Binder design review for a bacterial DUF5659 domain-containing protein

The surface that the binder covered on this bacterial DUF5659 domain-containing protein was mostly helical, with a short strand and a neighboring loop.

Target sequence: MKNLPDQPETFSTADLGIAVFLITLGHELVRTNVIDQRRLVFHFRRKDNTDSLISKYLTGDAKAPAKKLFENYRSLRALAFAGTNNLK

Starting 94-residue minibinder: SKKLKELEKKVDKLLDEDDEEVDVNSDLFKAVKGKNPKINFKKFESKNIFLGVLFLRILVDEDEEEDDEDDDDNFELVIEMYKEILEALKKRKQ

Predicted structure:
Amino acid sequence: MKNLPDQPETFSTADLGIAVFLITLGHELVRTNVIDQRRLVFHFRRKDNTDSLISKYLTGDAKAPAKKLFENYRSLRALAFAGTNNLK
Amino acid sequence: SKKLKELEKKVDKLLDEDDEEVDVNSDLFKAVKGKNPKINFKKFESKNIFLGVLFLRILVDEDEEEDDEDDDDNFELVIEMYKEILEALKKRKQ
């Protein structure tokens, strides 16, 4: 019996900027996986404010601490680079 | 590559004393891939110097993914922009 696709408990994205922003604001990264041997997808546990934060990020109203943003960007980029290069 | 890493460390040291919030949006990541990176850099740097630094870090990391090792013009452009940030940070500390 197939599960109907509706409100999933996770938010998934291949956008590094969204992923860095969510981690910096305290979201839990639950799992990652590679698609098409090229892109890493980040899966976050949804919180009550996940959709609001994504909307603010897309409209330019989001704020984040700069030092954490730099550190998390480096960490997630390294993870994405390693994940896609290891699939030869 | 060594010269860029030295400039990056100097900027990071000066930023450690200023832990500020910055405006973050999707336009930052799109602008890095735009056709005029120096103009886009100045746009973000003028809003907040931390945004300028973030722009440069993304630009450097995205260039490495493209394996464009023969493009010395991009390297010198990034060096010039880091030097501008370093000078601006030194003026702030006076």

All structures and effects on binding were computed, and none was measured. Each variant was built by substitution in the best binder so far, the incumbent, and compared with it.

The first variant combined S26P in helix 2 with E65F in a loop. The starting binder could not be placed reliably on the target, so neither old residue had known contacts. Compared with that binder, the pair produced tighter predicted binding and became the incumbent. P26 rested against target Y57 and L58, while F65 found no lasting partner. Proline's compact, nonpolar ring plausibly suited that patch, although the two substitutions were not separated.

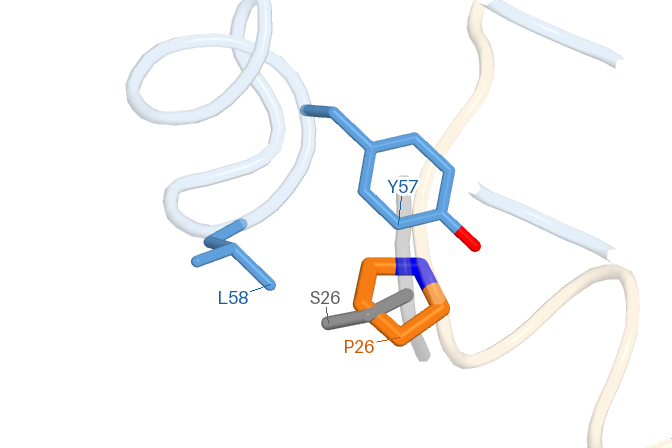
S26P beside target Y57 and L58, with the old side chain in gray, the new one in orange and target residues in blue. The close-ups each come from a single predicted structure, whose polar contacts are dashed; the text counts only contacts that most of the models share.

E21W replaced a glutamate in the binder's strand that lay against target A64. The takeaway was that predicted binding improved, and W21 was kept. The tryptophan still touched A64 and also reached target L25, K63 and P65. Its broad ring probably buried nonpolar surface that glutamate could not cover.

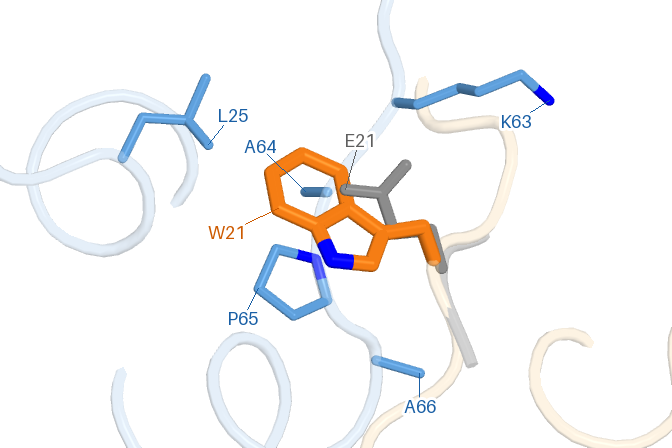
E21W with target L25, K63, A64, P65 and A66.

L54K and D61E came together in helix 4. L54 had touched target L69 and F70, while D61 had touched target Y73, formed a salt bridge with R74 and made a backbone hydrogen bond to R77. The pair was a large setback for predicted binding and was dropped. K54 kept only F70, and E61 only the salt bridge, although binder F29 and V32 gained target Y57 and Y73, respectively. A charge on a hydrophobic patch was a plausible cost, but E61 could have contributed.

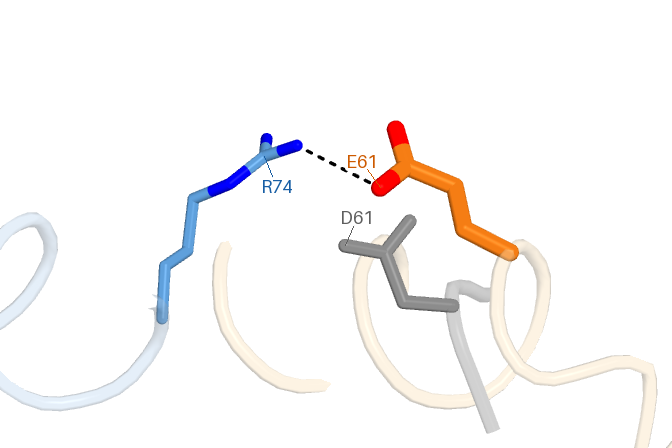
D61E near target R74, with the old binder laid onto the new pose.

D16S removed a loop aspartate that had formed a salt bridge with target K67. Against the incumbent, it produced tighter predicted binding and was carried forward. S16 made a backbone hydrogen bond to K67, and binder F65 now touched target R77. The salt bridge was evidently dispensable, and a small neutral residue may have let this acidic loop settle more comfortably.

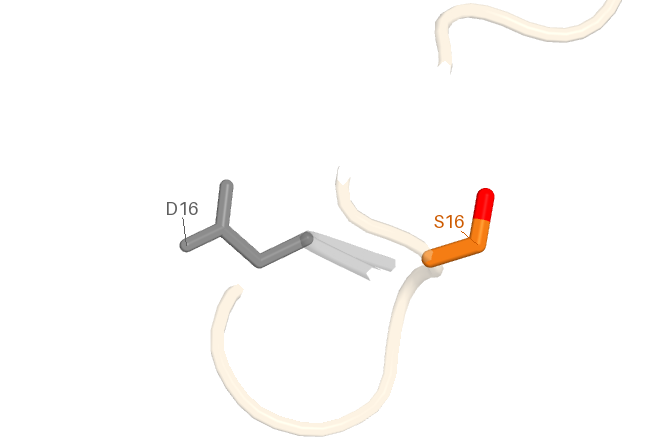
D16S, with the old binder laid onto the new pose and no target residue close enough to draw.

L77E changed a helix 5 leucine that had no persistent contact with the target. Here predicted binding deteriorated sharply, and the leucine stayed. E77 was also out of contact. Binder V24 gained target A64, but binder L15 and S16 lost target K67, and binder D19 lost target P65. These distant losses suggested that the leucine supported the binder's own fold.

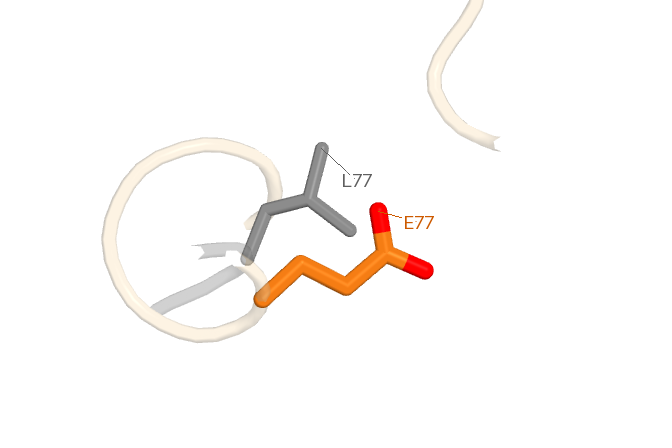
L77E, with no target residue close enough to draw.

N25S shortened a loop residue that had lain against target G60. It was an improvement for predicted binding and joined the incumbent. S25 only grazed target Y57 and G60, while binder D61 gained a salt bridge with target R77. The smaller side chain may have eased the fit, though the local contacts offered little explanation.

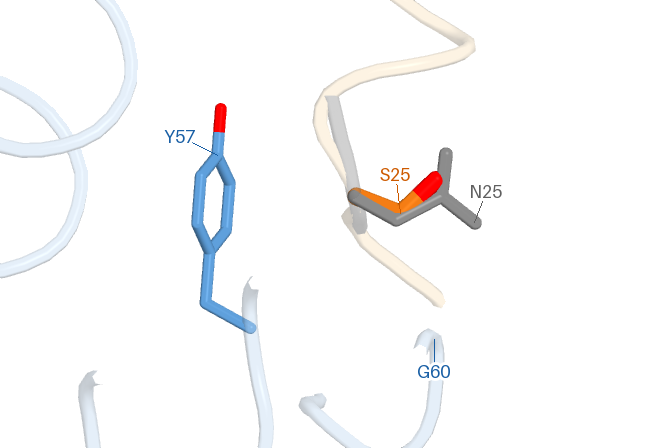
N25S with target Y57 and G60.

L54V was paired with D61Q. L54 had touched target L69 and F70, while D61 had lain against target F70, Y73 and R74, with salt bridges to R74 and R77 and a backbone hydrogen bond to R77. The pair produced far looser predicted binding and was discarded. Neither new residue held a contact. Binder V24 gained target A64, but binder L15, S16 and D19 lost their links to target K67 or P65. Shortening one side chain while neutralizing the other may have unseated helix 4, and neither could be blamed alone.

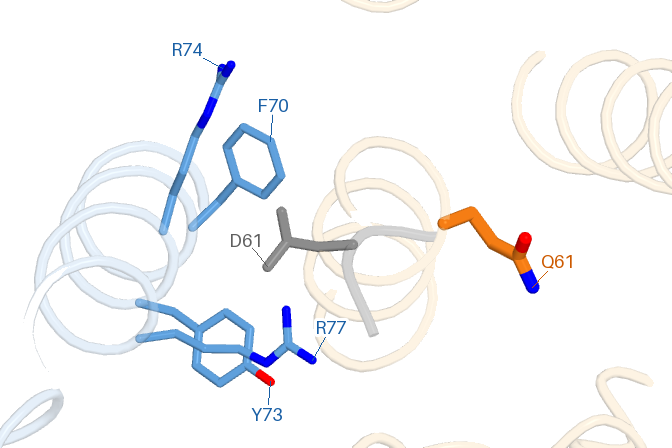
D61Q with target F70, Y73, R74 and R77.

Another variant combined S46K, I58M, D61Q and D72S. S46 and D72 had been out of contact, I58 had touched target F70 and Y73, and D61 had held the contacts just described. Taken together, they improved predicted binding, and all were kept. M58 touched Y73, Q61 lay against Y73 and R74 without salt bridges, and K46 and S72 remained out of contact. Binder F29 gained target V20, and binder L54 gained target A66. Better nonpolar packing may have outweighed the lost charge pairs, but no single substitution could take the credit.

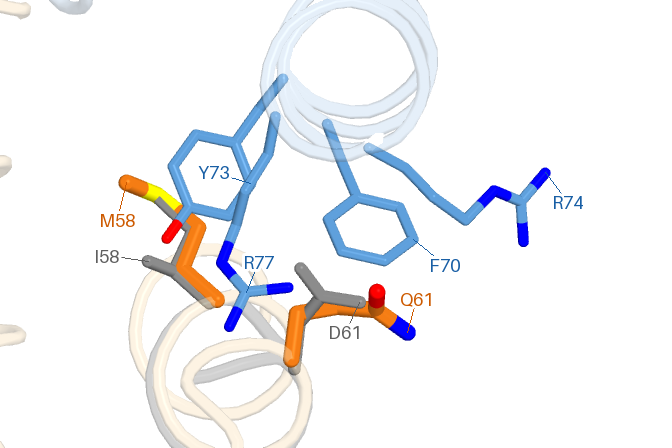
D61Q and I58M with target F70, Y73, R74 and R77.

D23S replaced the strand aspartate that formed a salt bridge with target K63. It was a neutral change for predicted binding and was not adopted. S23 merely brushed target A62 and K63, suggesting that the salt bridge added little.

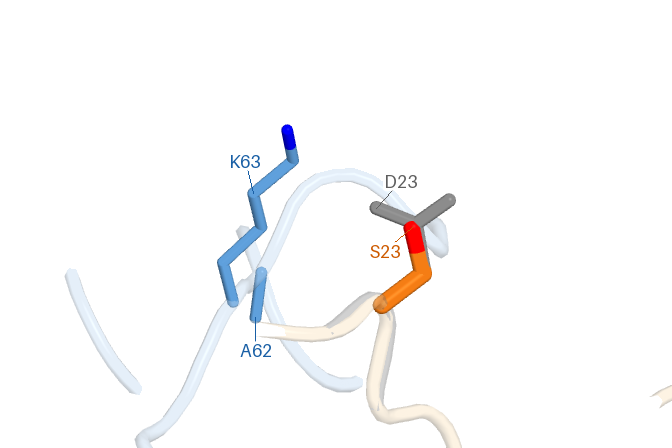
D23S with target A62 and K63.

F29T replaced a helix 2 phenylalanine nestled among target G17, V20, Y57 and Y73. It produced much looser predicted binding than the incumbent and was rejected. The variant could no longer be placed reliably on the target. A small, polar threonine probably could not fill the hydrophobic space that the ring had occupied.

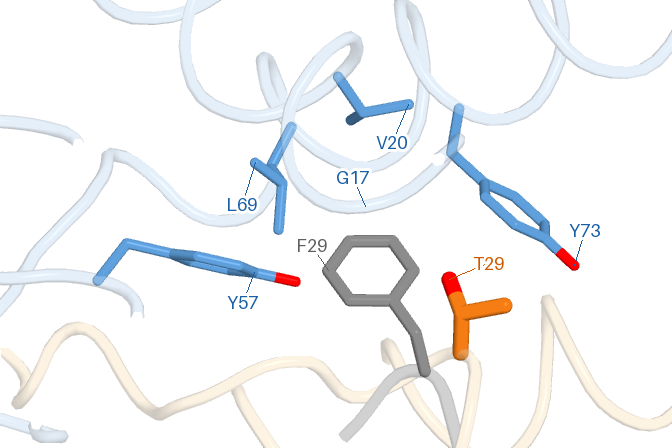
F29T with target G17, V20, Y57, L69 and Y73, the variant laid onto the earlier design's pose.

E62Q neutralized a helix 4 glutamate that hydrogen bonded to target Y73 and lay against target R77 in a salt bridge. Predicted binding held steady, and E62 was retained. Q62 lost both polar interactions but still touched R77, so the charge appeared optional.

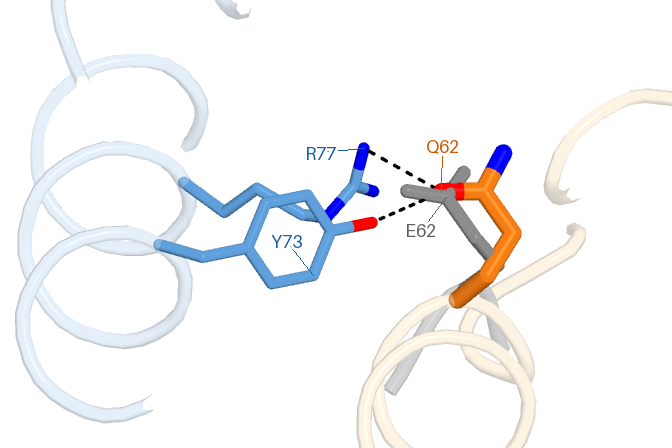
E62Q with target Y73 and R77.

V22L enlarged a strand residue that touched target A66 and shared a backbone hydrogen bond with target A64. It was a major setback for predicted binding and was dropped. L22 kept both contacts, and binder Q61 gained a hydrogen bond to target R74. However, binder D19 lost target P65 and its hydrogen bonds to the backbone of A66 and K67. Leucine, longer than valine and less inclined to form strands, may have displaced the adjoining loop.

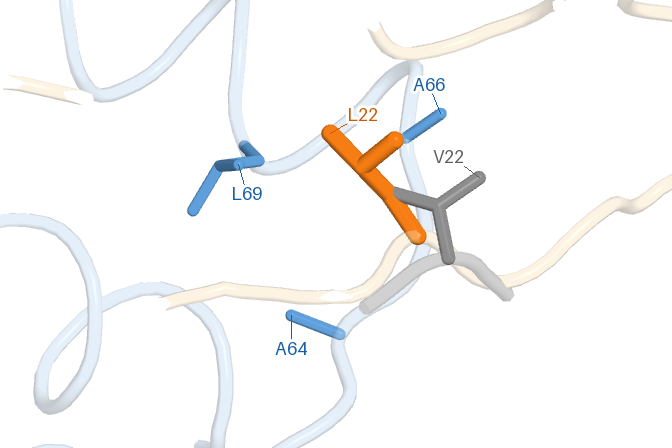
V22L with target A64, A66 and L69.

S16D restored the original aspartate, alongside V60L in helix 4. S16 had by then only grazed target K67, and V60 had no lasting target contact. The pair produced looser predicted binding, leaving the incumbent in place. D16 also just grazed K67, and L60 stayed out of contact. The result agreed with the earlier preference for serine, but the contacts did not explain it, and V60L could have contributed.

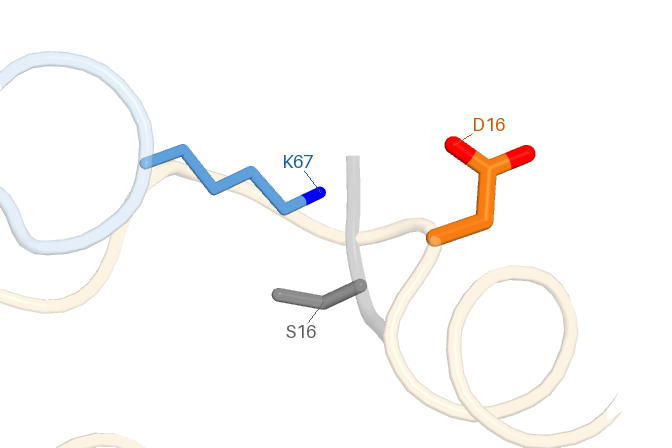
S16D with target K67.

S16T, E17I, D19S and F29W were introduced together. S16 had grazed target K67, and E17 had been out of contact. D19 had touched target P65 and K67 and hydrogen bonded to the backbone of A66, K67 and K68, while F29 had sat among target G17, V20, Y57 and Y73. Predicted binding deteriorated greatly, and none was kept. T16, I17 and S19 all lacked stable contacts. W29 kept the phenylalanine's partners and added target L69 and a hydrogen bond to Y57. Binder D18 and V24 gained target K67 and F21, respectively, while binder L54 lost target A66. Losing D19 was a plausible cause, since a carboxylate suits the exposed backbone NH groups at the start of a helix, but the bulkier W29 could also have shifted the fit.

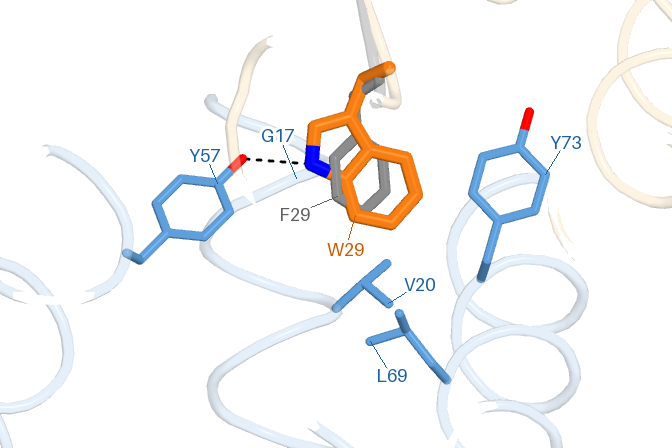
F29W with target G17, V20, Y57, L69 and Y73.

D23E lengthened the acid paired with target K63. The change was neutral for predicted binding and was not carried forward. E23 lost the salt bridge and only skimmed target G60, A62 and K63. As with serine, this suggested an undemanding position.

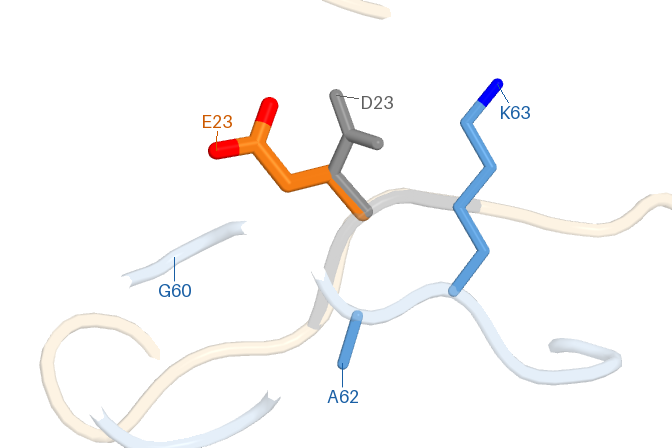
D23E with target G60, A62 and K63.

E20Q altered a loop residue whose backbone hydrogen bonded to that of target A66. It produced predicted binding about equivalent to the incumbent's, so E20 stayed. Q20 made the same bond, which probably did not depend on the side chain's charge.

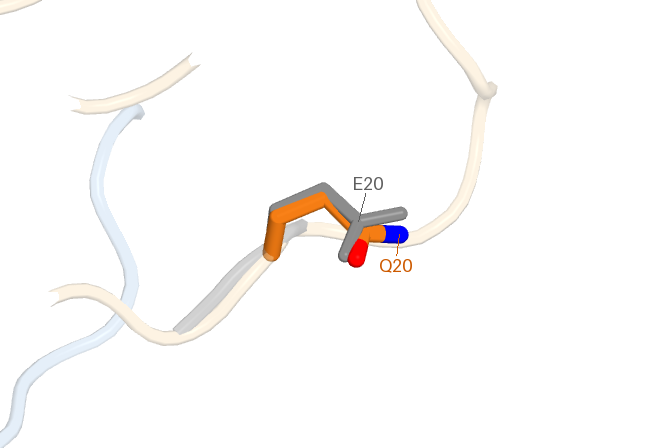
E20Q, with no target residue close enough to draw.

D23S, L54V, Q61E and D63L formed another variant. D23 had paired with target K63, L54 had touched target A66, L69 and F70, Q61 had touched target Y73 and R74, and D63 had been out of contact. On balance, predicted binding held steady, and the incumbent remained. S23 brushed target A62 and K63, V54 kept only A66, and L63 found no partner. E61 added F70 and a salt bridge with R74, and binder V24 gained target F21, A62 and K63. These gains may have offset the smaller valine. Neither V54 nor E61, each seen earlier in a much poorer variant, was therefore ruled out in every setting.

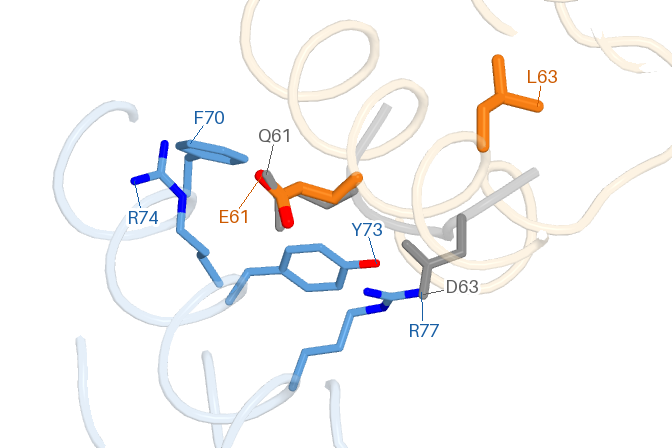
Q61E and D63L with target F70, Y73, R74 and R77.

K38M in helix 3 and E69A in a loop replaced residues with no regular target contact. The pair was neutral for predicted binding and was set aside. Neither new residue engaged the target, which probably explained the result. A new salt bridge between binder R57 and target E71 brought no evident net benefit.

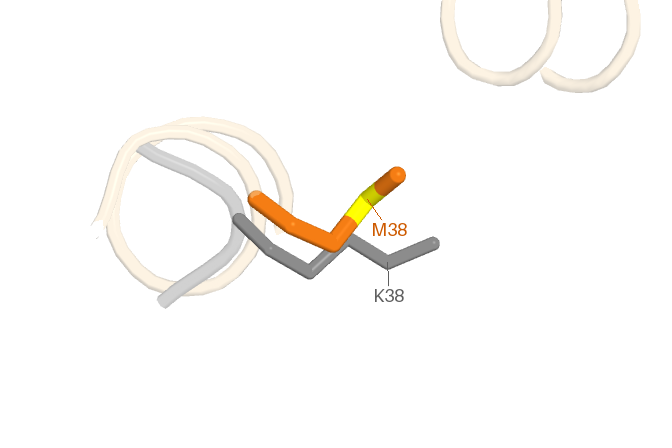
K38M, with no target residue close enough to draw.

P26I replaced the proline resting against target Y57 and L58. Compared with the incumbent, it produced far looser predicted binding and was rejected. As with the starting serine at this position, no reliable placement emerged. Since isoleucine is also nonpolar, proline's shape or its restraint of the backbone probably mattered more than hydrophobicity alone.

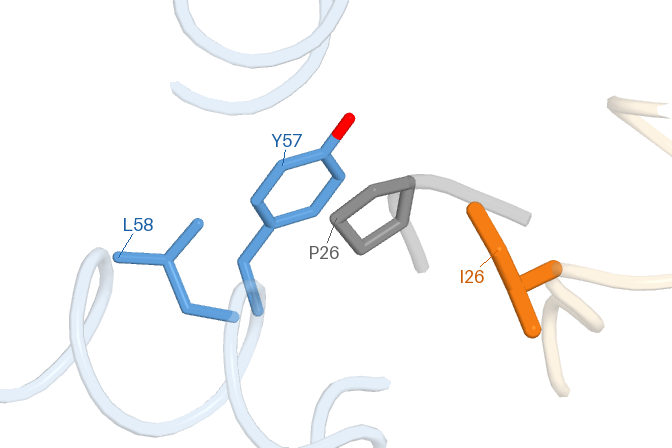
P26I with target Y57 and L58, the variant laid onto the earlier design's pose.

The best design overall carried D16S, E21W, N25S, S26P, S46K, I58M, D61Q, E65F and D72S. Its predicted binding was far better than the starting binder's, and its interface was modelled with confidence.

Final sequence: SKKLKELEKKVDKLLSEDDEWVDVSPDLFKAVKGKNPKINFKKFEKKNIFLGVLFLRMLVQEDEFEDDEDDSDNFELVIEMYKEILEALKKRKQ

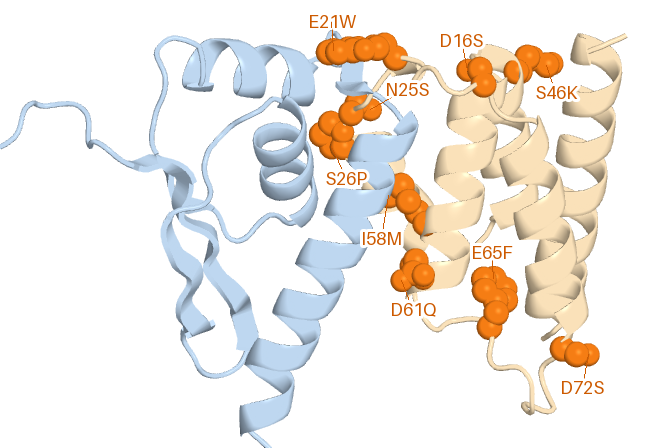
The final complex, with the target in pale blue, the binder in pale orange and side chains that differ from the start as orange spheres.

For this target, the predictions favored nonpolar side chains of the right shape beside a short stretch of backbone pairing. Binder E20, V22 and V24 paired with the backbones of target A66, A64 and A62. Around that pairing, the preferred residues were a large aromatic at binder position 21 over target L25 and P65, a compact valine at 22 and, less certainly, an aspartate at 19 against the backbone of target A66 to K68. Binder helix 2 did best with proline at 26 against target Y57 and L58, and phenylalanine at 29 among target G17, V20, Y57 and Y73. Binder L54, R57, M58, Q61 and E62 covered the target helix from A66 to R77, where the evidence leaned toward a nonpolar residue at 54 and allowed glutamine or an acid at 61, depending on its neighbors. Serine was favored at binder positions 16 and 25.

The predictions gave little reason to pursue salt bridges, since the charges at binder positions 23 and 62 were dispensable, as was the charge at 20. They argued against isoleucine at 26, threonine at 29, leucine at 22 and, with less certainty, lysine at 54. They also warned against putting an acid in place of binder L77, which mattered despite lying away from the interface.